Student: The target is a DUF7282 domain-containing protein from Roseobacteraceae.

Target sequence: MAPAVEAVDQDVSNGVVSASKITAGENGWLVVHRTDAEMKPGPVVAYAPIRKGETTDVAAILQEEVASGDMLMLMIHAEAGGMKTGVFEYTLGATEDGPIKPDGKLVMTTITAQ

Starting nanobody: QVQLQESGGGLVQAGGSLRLSCAASGSTFSFDKMGWYRQAPGKLRELVAAIWYNGNTNYADSVKGRFTISRDNAKNTVYLQMNSLKAEDTAVYYCNAWNLLRSDEYDYWGQGTQVTVSS

Here is the predicted structure of the unmutated complex.
Amino acid sequence: MAPAVEAVDQDVSNGVVSASKITAGENGWLVVHRTDAEMKPGPVVAYAPIRKGETTDVAAILQEEVASGDMLMLMIHAEAGGMKTGVFEYTLGATEDGPIKPDGKLVMTTITAQ
Amino acid sequence: QVQLQESGGGLVQAGGSLRLSCAASGSTFSFDKMGWYRQAPGKLRELVAAIWYNGNTNYADSVKGRFTISRDNAKNTVYLQMNSLKAEDTAVYYCNAWNLLRSDEYDYWGQGTQVTVSS
Repeated sequence: MAPAVEAVDQDVSNGVVSASKITAGENGWLVVHRTDAEMKPGPVVAYAPIRKGETTDVAAILQEEVASGDMLMLMIHAEAGGMKTGVFEYTLGATEDGPIKPDGKLVMTTITAQ
Repeated sequence: QVQLQESGGGLVQAGGSLRLSCAASGSTFSFDKMGWYRQAPGKLRELVAAIWYNGNTNYADSVKGRFTISRDNAKNTVYLQMNSLKAEDTAVYYCNAWNLLRSDEYDYWGQGTQVTVSS
């Protein structure tokens, strides 16, 4: 089962961003990064735990206001060896809870906040 | 050693079209993101278009509707179809490839190809 994250442009004014479907090969994290026109992952603004398998309607609480027109990147991250279940410990450049890269490819999608 | 080679630049009349190509060599893996940037004399380099491995794209407002970015992941090649060219599109166009490996970012740049749009 190939890992994937699906999401669409959506209104996030209520402080929640949702993936419509997540397929995960292992337990891990849905992580929401800010991004921009260059489409590189930026600072994390939301995260939610995910379980192995398919899950629909995975919601993450935004840690800051996201304006209409802002771009977000939803990405699947690992749980660091499974040792800290339920605690997200990623910053860009860190080795803990970093993005998964099955077959050398990041699992991500981008959306624009409505 | 990764190298990016642009081709397809040149002189074209306003309203015309060009297709840029950029092939990567020295890599056995696909890049997460590829893109095109441009720099006109006396100006800062600016994004033209970006494309992710999964096909997600973004364009600068100034080229939206006129330019189309695409990629062939099997060939590690990115393309830029440039239609309805304007004098303002005159610039050196640079290919870019980007990868995130074990949380480290790797950025690669081509040497650039000149596009000149005459009126």

All structures and binding effects here are predicted from computer models, not measured.

Tell me whether Lys33Trp, numbering sequentially along the nanobody, affects how it binds.

Tutor: It seems to: predicted binding weakens greatly. In the binder's CDR1 loop, Lys33 lies against target Glu38, Met39 and Lys40 and hydrogen-bonds to the Glu38 backbone. With tryptophan, no reliable binding arrangement emerges. A rigid, bulky ring probably fits poorly where the flexible lysine sits.

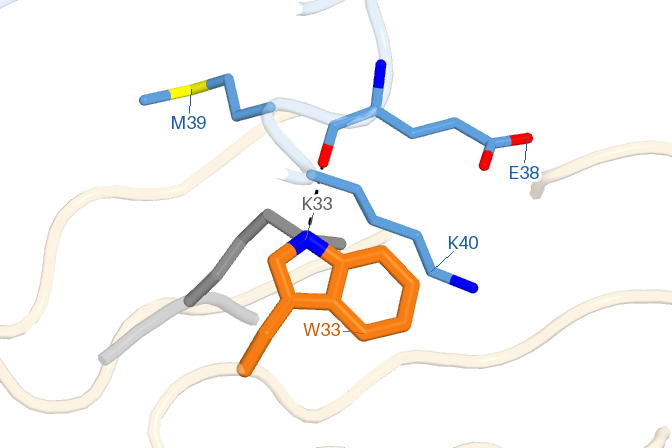
Lys33Trp beside target Glu38, Met39 and Lys40, with the old side chain gray, the new one orange and target residues blue. Here and below, any dashes link polar atoms that lie close in one sampled model; the discussion ignores those that don't recur across predictions.

Student: Does Glu105Ser improve binding?

Tutor: No, it makes predicted binding worse. Glu105 in the binder's CDR3 only grazes target Lys40 and Leu92. Serine makes no lasting contact, although binder Ser103 now meets target Ala94. Losing a negative charge near the lysine may be the cost.

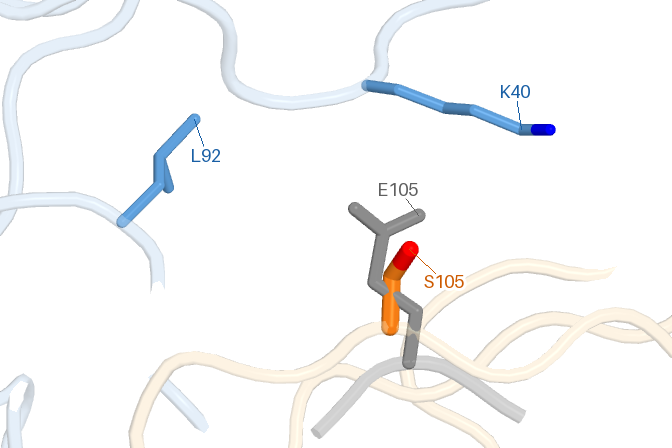
Glu105Ser with target Lys40 and Leu92.

Student: Does Asn54Asp undermine what the baseline already does well?

Tutor: Yes, severely, the predictions say. Asn54 in CDR2 hydrogen-bonds to the backbone of target Met108, and the variant cannot be placed with confidence. Aspartate is similar in shape but charged and unable to donate a hydrogen bond, so the amide's donor group may be what matters.

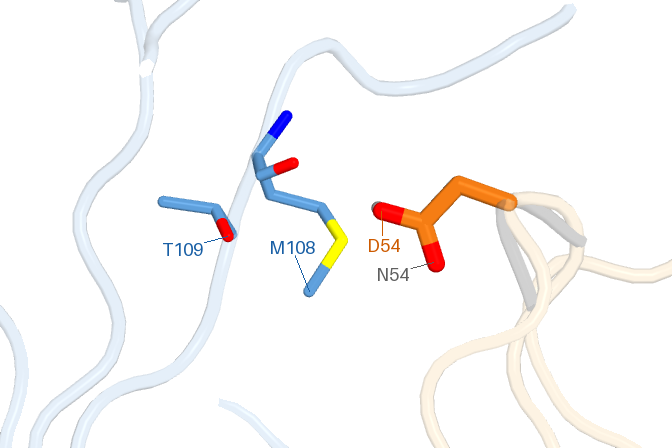
Asn54Asp laid onto the earlier design's pose, with target Met108 and Thr109.

Student: Does Leu100Val improve complementarity at the interface?

Tutor: No, predicted binding is essentially unchanged. Either residue at this CDR3 position rests against target Leu106 and bonds through its backbone to target Lys101. Binder Asp32 and Trp98 gain contacts with that leucine, to no clear benefit, so the starting design remains the baseline.

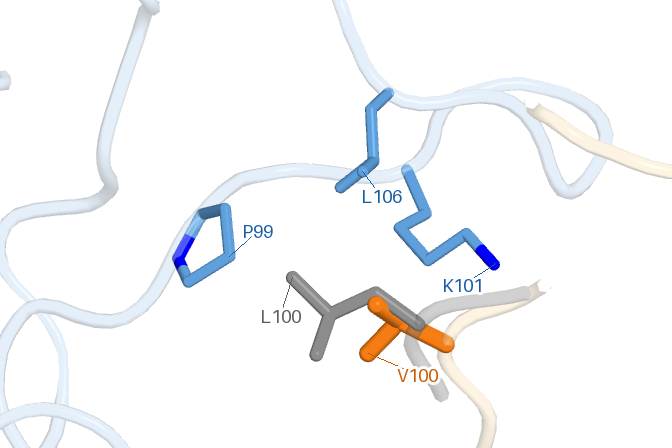
Leu100Val with target Pro99, Lys101 and Leu106.

Student: Tell me whether Trp98Glu affects binding.

Tutor: It seems to: modelled binding falls sharply. Trp98 in CDR3 lies against target Lys40 and Pro41, and the variant has no dependable placement. Glutamate could in principle pair with the lysine, but this patch apparently prefers a broad ring against its hydrocarbon surfaces.

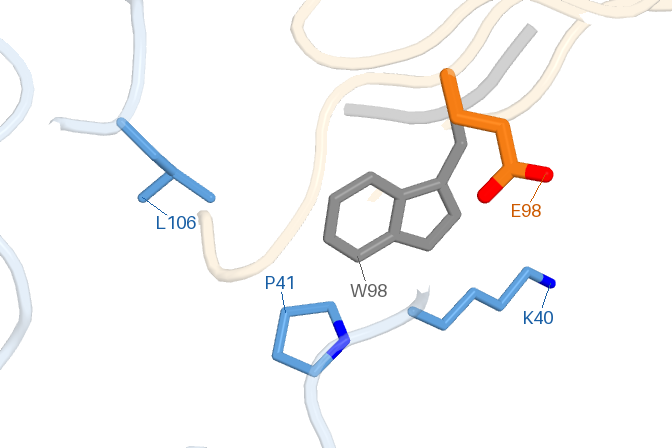
Trp98Glu with target Lys40, Pro41 and Leu106.

Student: Does Tyr53Val improve binding?

Tutor: No, predicted binding is far worse. Tyr53 in CDR2 both presses against target Lys105 and hydrogen-bonds to it. Valine leaves the complex uncertain, plausibly because it is too short to cover the lysine and has no polar group.

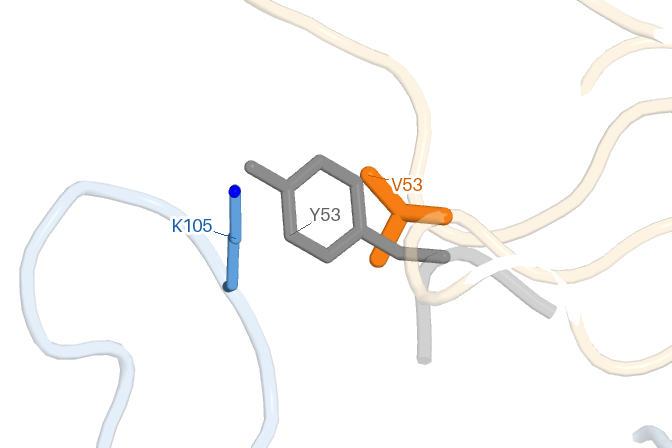
Tyr53Val with target Lys105.

Student: Does Asn56Phe undermine the baseline?

Tutor: Yes, it is expected to weaken binding. Asn56 in CDR2 hydrogen-bonds to the backbone of target Thr110. Phenylalanine trades that bond for packing against target Met108 and Thr109, while CDR3 picks up contacts with target Pro99 and Ala94. The added packing apparently cannot replace the polar link.

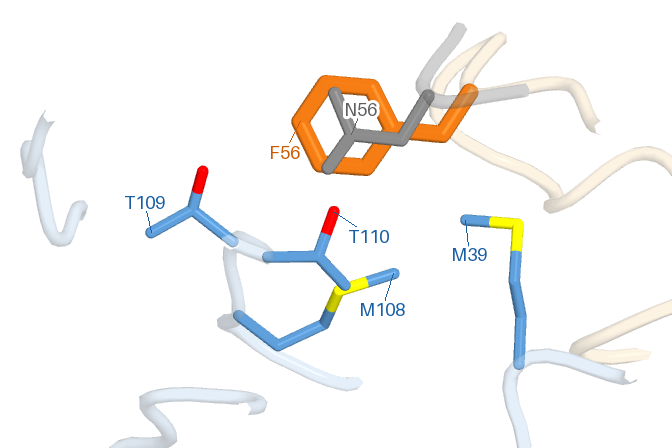
Asn56Phe with target Met39, Met108, Thr109 and Thr110.

Student: Does Asp107Asn make the interface more complementary?

Tutor: No, computed binding stays about level. Asp107 in CDR3 forms a salt bridge with target Lys40, which asparagine merely brushes. New contacts, from binder Ala50 to target Met39 and binder Asn58 to target Met71, may offset the loss. The baseline keeps its aspartate.

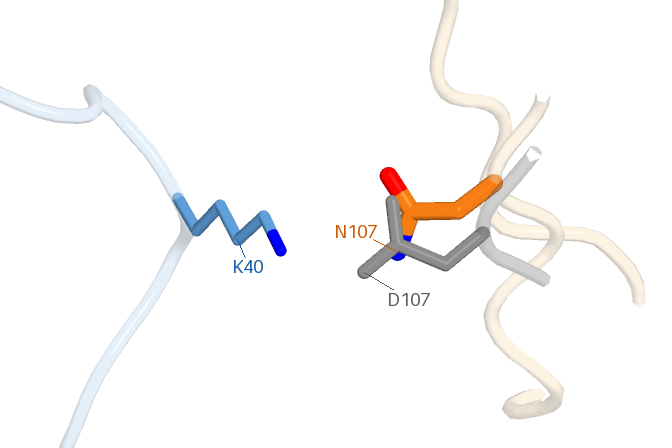
Asp107Asn with target Lys40.

Student: Tell me whether Tyr53Trp affects binding.

Tutor: It seems to: predicted binding improves, and this variant becomes the baseline. Tryptophan gives up the hydrogen bond to target Lys105 but still lies against it, and now also touches target Leu106 and bonds to its backbone. Binder Asp32 bonds to that backbone too, while binder Ala50 meets target Met39 and binder Asn56 bonds to target Thr109. Together with the valine result, this suggests the site rewards a large ring bearing a hydrogen-bond donor.

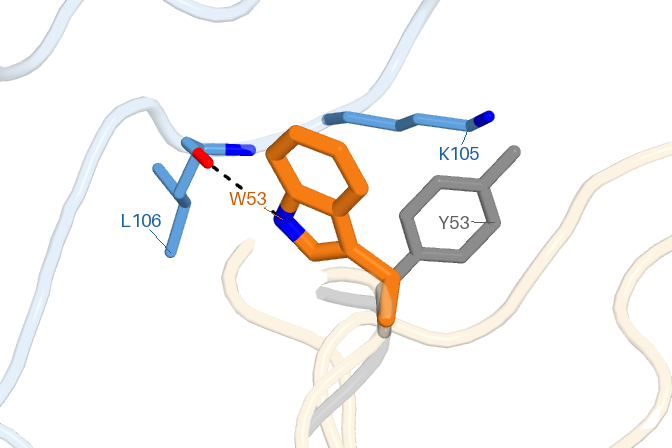
Tyr53Trp with target Lys105 and Leu106.

Student: Does Leu101Tyr improve binding?

Tutor: No, it's predicted to be roughly neutral. The binder's Leu101, in CDR3, leans on the target's Lys101, whereas tyrosine hardly reaches it. That contact seems to contribute little, and the leucine stays.

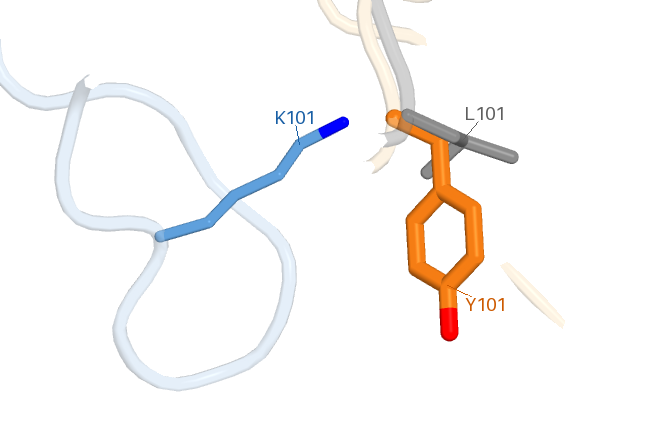
Binder Leu101Tyr with target Lys101.

Student: Does Asn56Gln undermine what the baseline does well?

Tutor: No, it builds on it, with better predicted binding, and is carried forward. Asparagine already bonds to target Thr109 and the Thr110 backbone. Glutamine keeps both links, adds a bond to the Thr110 side chain and nestles against both threonines. Its extra carbon probably supplies reach while preserving the amide that phenylalanine lacks. Binder Ser103 also gains a backbone bond with target Gly93.

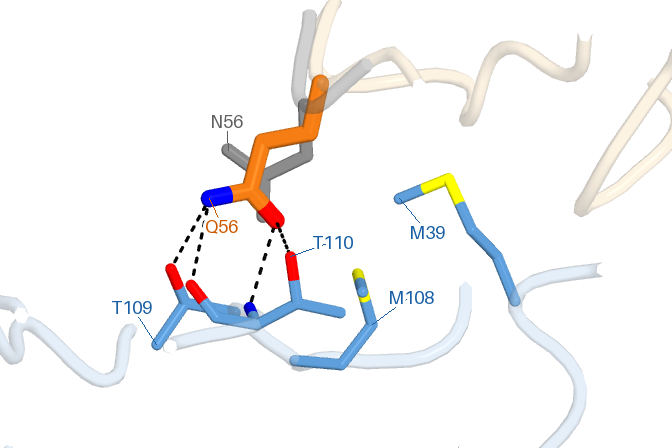
Asn56Gln with target Met39, Met108, Thr109 and Thr110.

Student: Does Phe29Ser improve complementarity?

Tutor: No, modelled binding is about the same. Neither residue at this CDR1 position keeps contact with the target, which probably explains the indifference. Phe29 stays.

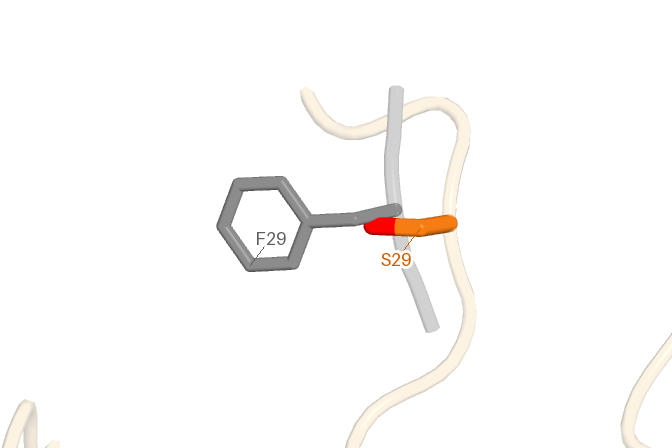
Phe29Ser, with no target residue close enough to be drawn.

Student: Tell me whether Ser103Gly affects binding.

Tutor: It doesn't appear to in the predictions, so the baseline stands. Ser103 in CDR3 touches target Tyr90 and Gly93 and hydrogen-bonds to the backbones of target Gly93 and Ala94. Glycine only skims Gly93, so those contacts look dispensable.

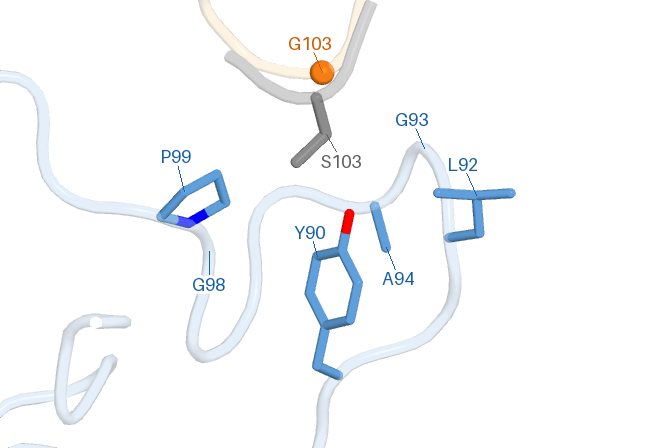
Ser103Gly near target Tyr90, Leu92, Gly93 and Ala94.

Student: Does Ser103Ile improve binding?

Tutor: No, the prediction is again roughly neutral, and serine stays. Isoleucine exchanges the hydrogen bonds for packing along target Gly93, Ala94 and Thr95. This target loop seems to accept quite different neighbors.

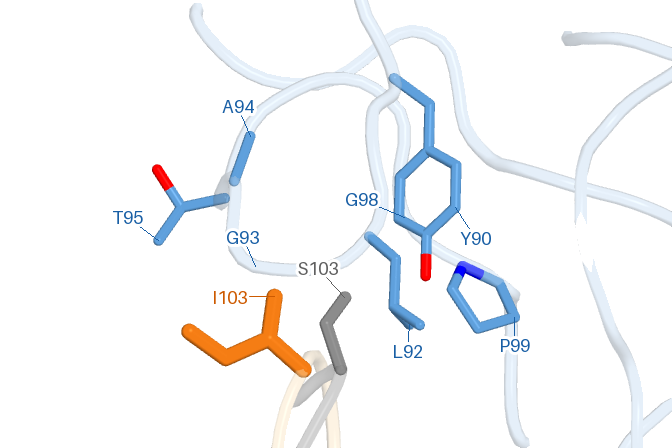
Ser103Ile near target Tyr90, Gly93, Ala94 and Thr95.

Student: Does Asn54Met undermine the baseline?

Tutor: Yes, predicted binding is far weaker, and no trustworthy complex emerges. Methionine's side chain cannot reproduce the asparagine's bond to the backbone of target Met108. With both a charged and a nonpolar replacement faring badly, a compact hydrogen-bond donor looks important here.

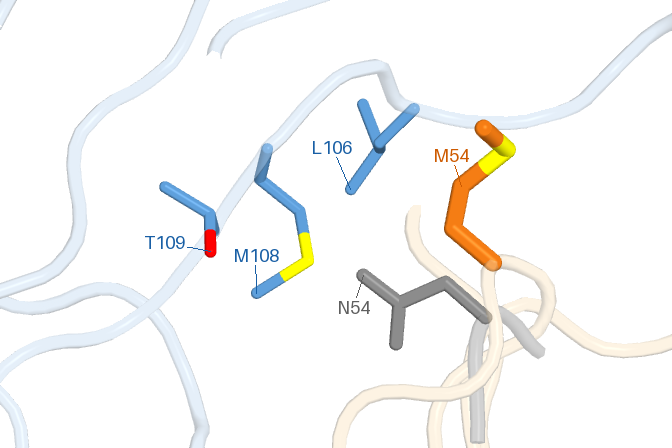
Asn54Met with target Leu106, Met108 and Thr109.

Student: Does Asn58Met improve the fit at the interface?

Tutor: No, computed binding worsens greatly. Asn58 in CDR2 touches target Ala37 and Met39 and bonds to the Ala37 backbone. Methionine keeps the packing and reaches target Met71, but loses the bond. Binder Ala50 also parts from target Met39, and binder Ser103 loses its backbone bond with target Gly93. The longer side chain may nudge the binder out of position.

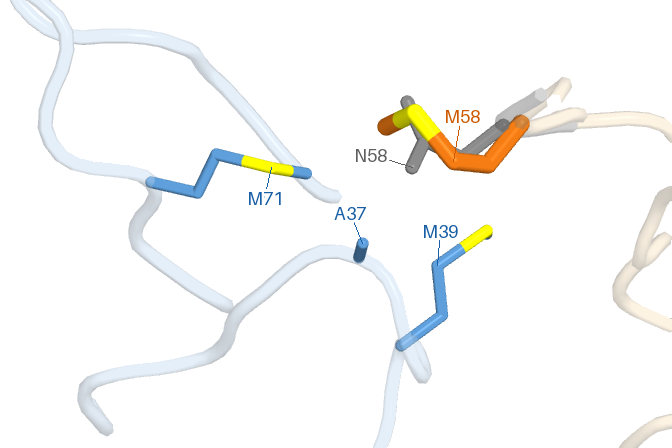
Asn58Met with target Ala37, Met39 and Met71.

Student: Tell me whether Trp53Lys + Leu100Tyr + Asp107Glu affects binding.

Tutor: It seems to: predicted binding weakens drastically, with no reliable placement. In the baseline, binder Trp53 covers target Lys105 and Leu106, binder Leu100 meets target Lys101 and Leu106, and binder Asp107 pairs with target Lys40. The new lysine might be repelled by Lys105, tyrosine might crowd its site, and glutamate might misalign the salt bridge. None can be blamed individually.

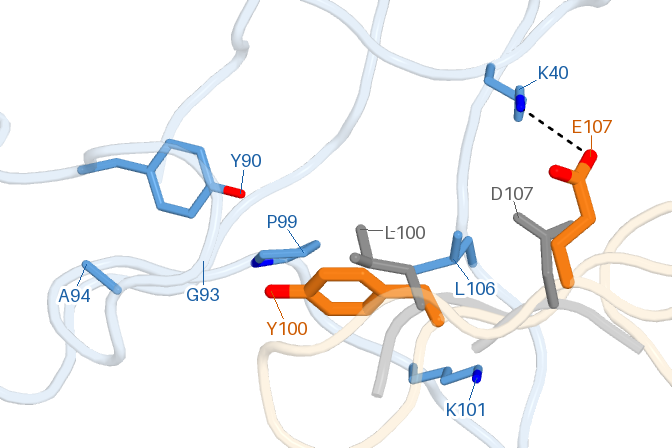
Leu100Tyr + Asp107Glu near target Lys40, Pro99, Lys101 and Leu106.

Student: Does Trp52Leu + Trp98Tyr + Ser103Gly improve binding?

Tutor: Yes, predicted binding improves, and all three substitutions enter the baseline. In CDR2, Leu52 keeps the tryptophan's contacts with target Met39, Met73 and Met108, though not its bond to the Met39 backbone or its contact with target Leu106. Binder Tyr98 still covers target Lys40 and Pro41, and binder Gly103 retains the backbone bond with target Gly93.

Elsewhere, binder Ala50 reaches target Glu38 and binder Trp53 reaches target Met108, while binder Lys33 loses its packing. Smaller side chains may let the surfaces settle differently. Ser103Gly alone is about neutral, but the gain cannot be assigned to any one substitution.

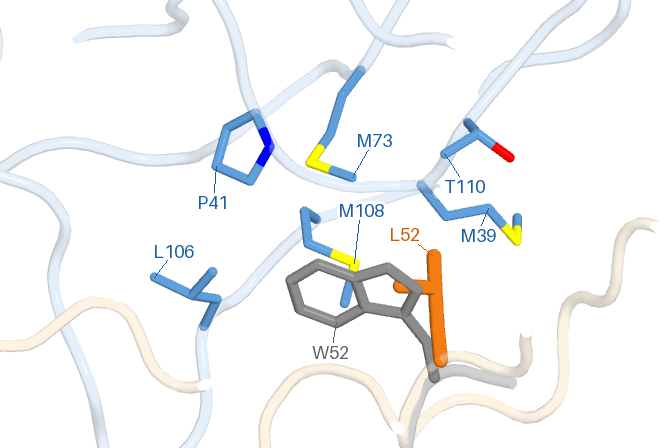
Trp52Leu near target Met39, Met73, Leu106 and Met108.

Student: Does Tyr98Arg undermine what this baseline does well?

Tutor: Yes, by a wide margin in the predictions. Arginine still touches target Lys40 but loses target Pro41 and brings a positive charge close to the lysine. Binder Leu100 now meets both, while binder Ala50 loses target Glu38 and Met39 and binder Leu52 loses target Met73. Repulsion may contribute, but glutamate also fares badly here, so the missing aromatic ring is the likelier common cause.

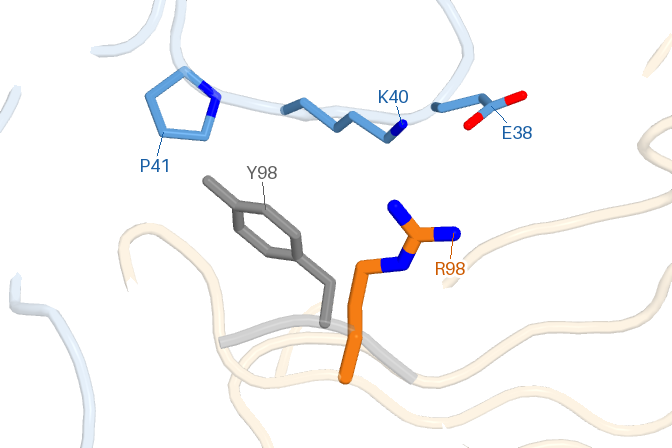
Tyr98Arg with target Glu38, Lys40 and Pro41.

Student: Which design comes out best?

Tutor: The one carrying Trp52Leu + Tyr53Trp + Asn56Gln + Trp98Tyr + Ser103Gly. It is predicted to bind far better than the starting nanobody, and its interface is modelled with confidence.

Final sequence: QVQLQESGGGLVQAGGSLRLSCAASGSTFSFDKMGWYRQAPGKLRELVAAILWNGQTNYADSVKGRFTISRDNAKNTVYLQMNSLKAEDTAVYYCNAYNLLRGDEYDYWGQGTQVTVSS

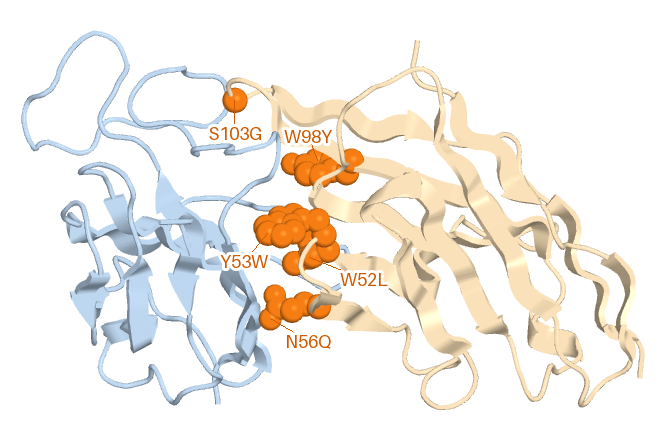
The final complex, with the target pale blue, the binder pale orange and side chains that differ from the start as orange spheres.

Student: What does this target want from a binder?

Tutor: The predictions favor a CDR2 that follows the target from Lys105 to Thr110, combining packing with hydrogen bonds to its backbone. On the binder, that means a large aromatic donor at 53, asparagine at 54 and the longer amide of glutamine at 56. A nonpolar side chain at 52 meets the target's methionines, and leucine suffices in the final combination. At 58, asparagine is strongly favored over methionine.

In CDR3, they favor an aromatic ring at 98 against target Lys40 and Pro41. Binder Asp32 and Asp107 pair with target Lys101 and Lys40, although position 107 tolerates asparagine, and binder Glu105 is worth keeping. Binder positions 29, 100, 101 and 103 accept the single substitutions tried.

The predictions argue against tryptophan at binder position 33, a small side chain at 53, either charge at 98, and trading the CDR2 amides for nonpolar bulk, even when that bulk touches more of the target.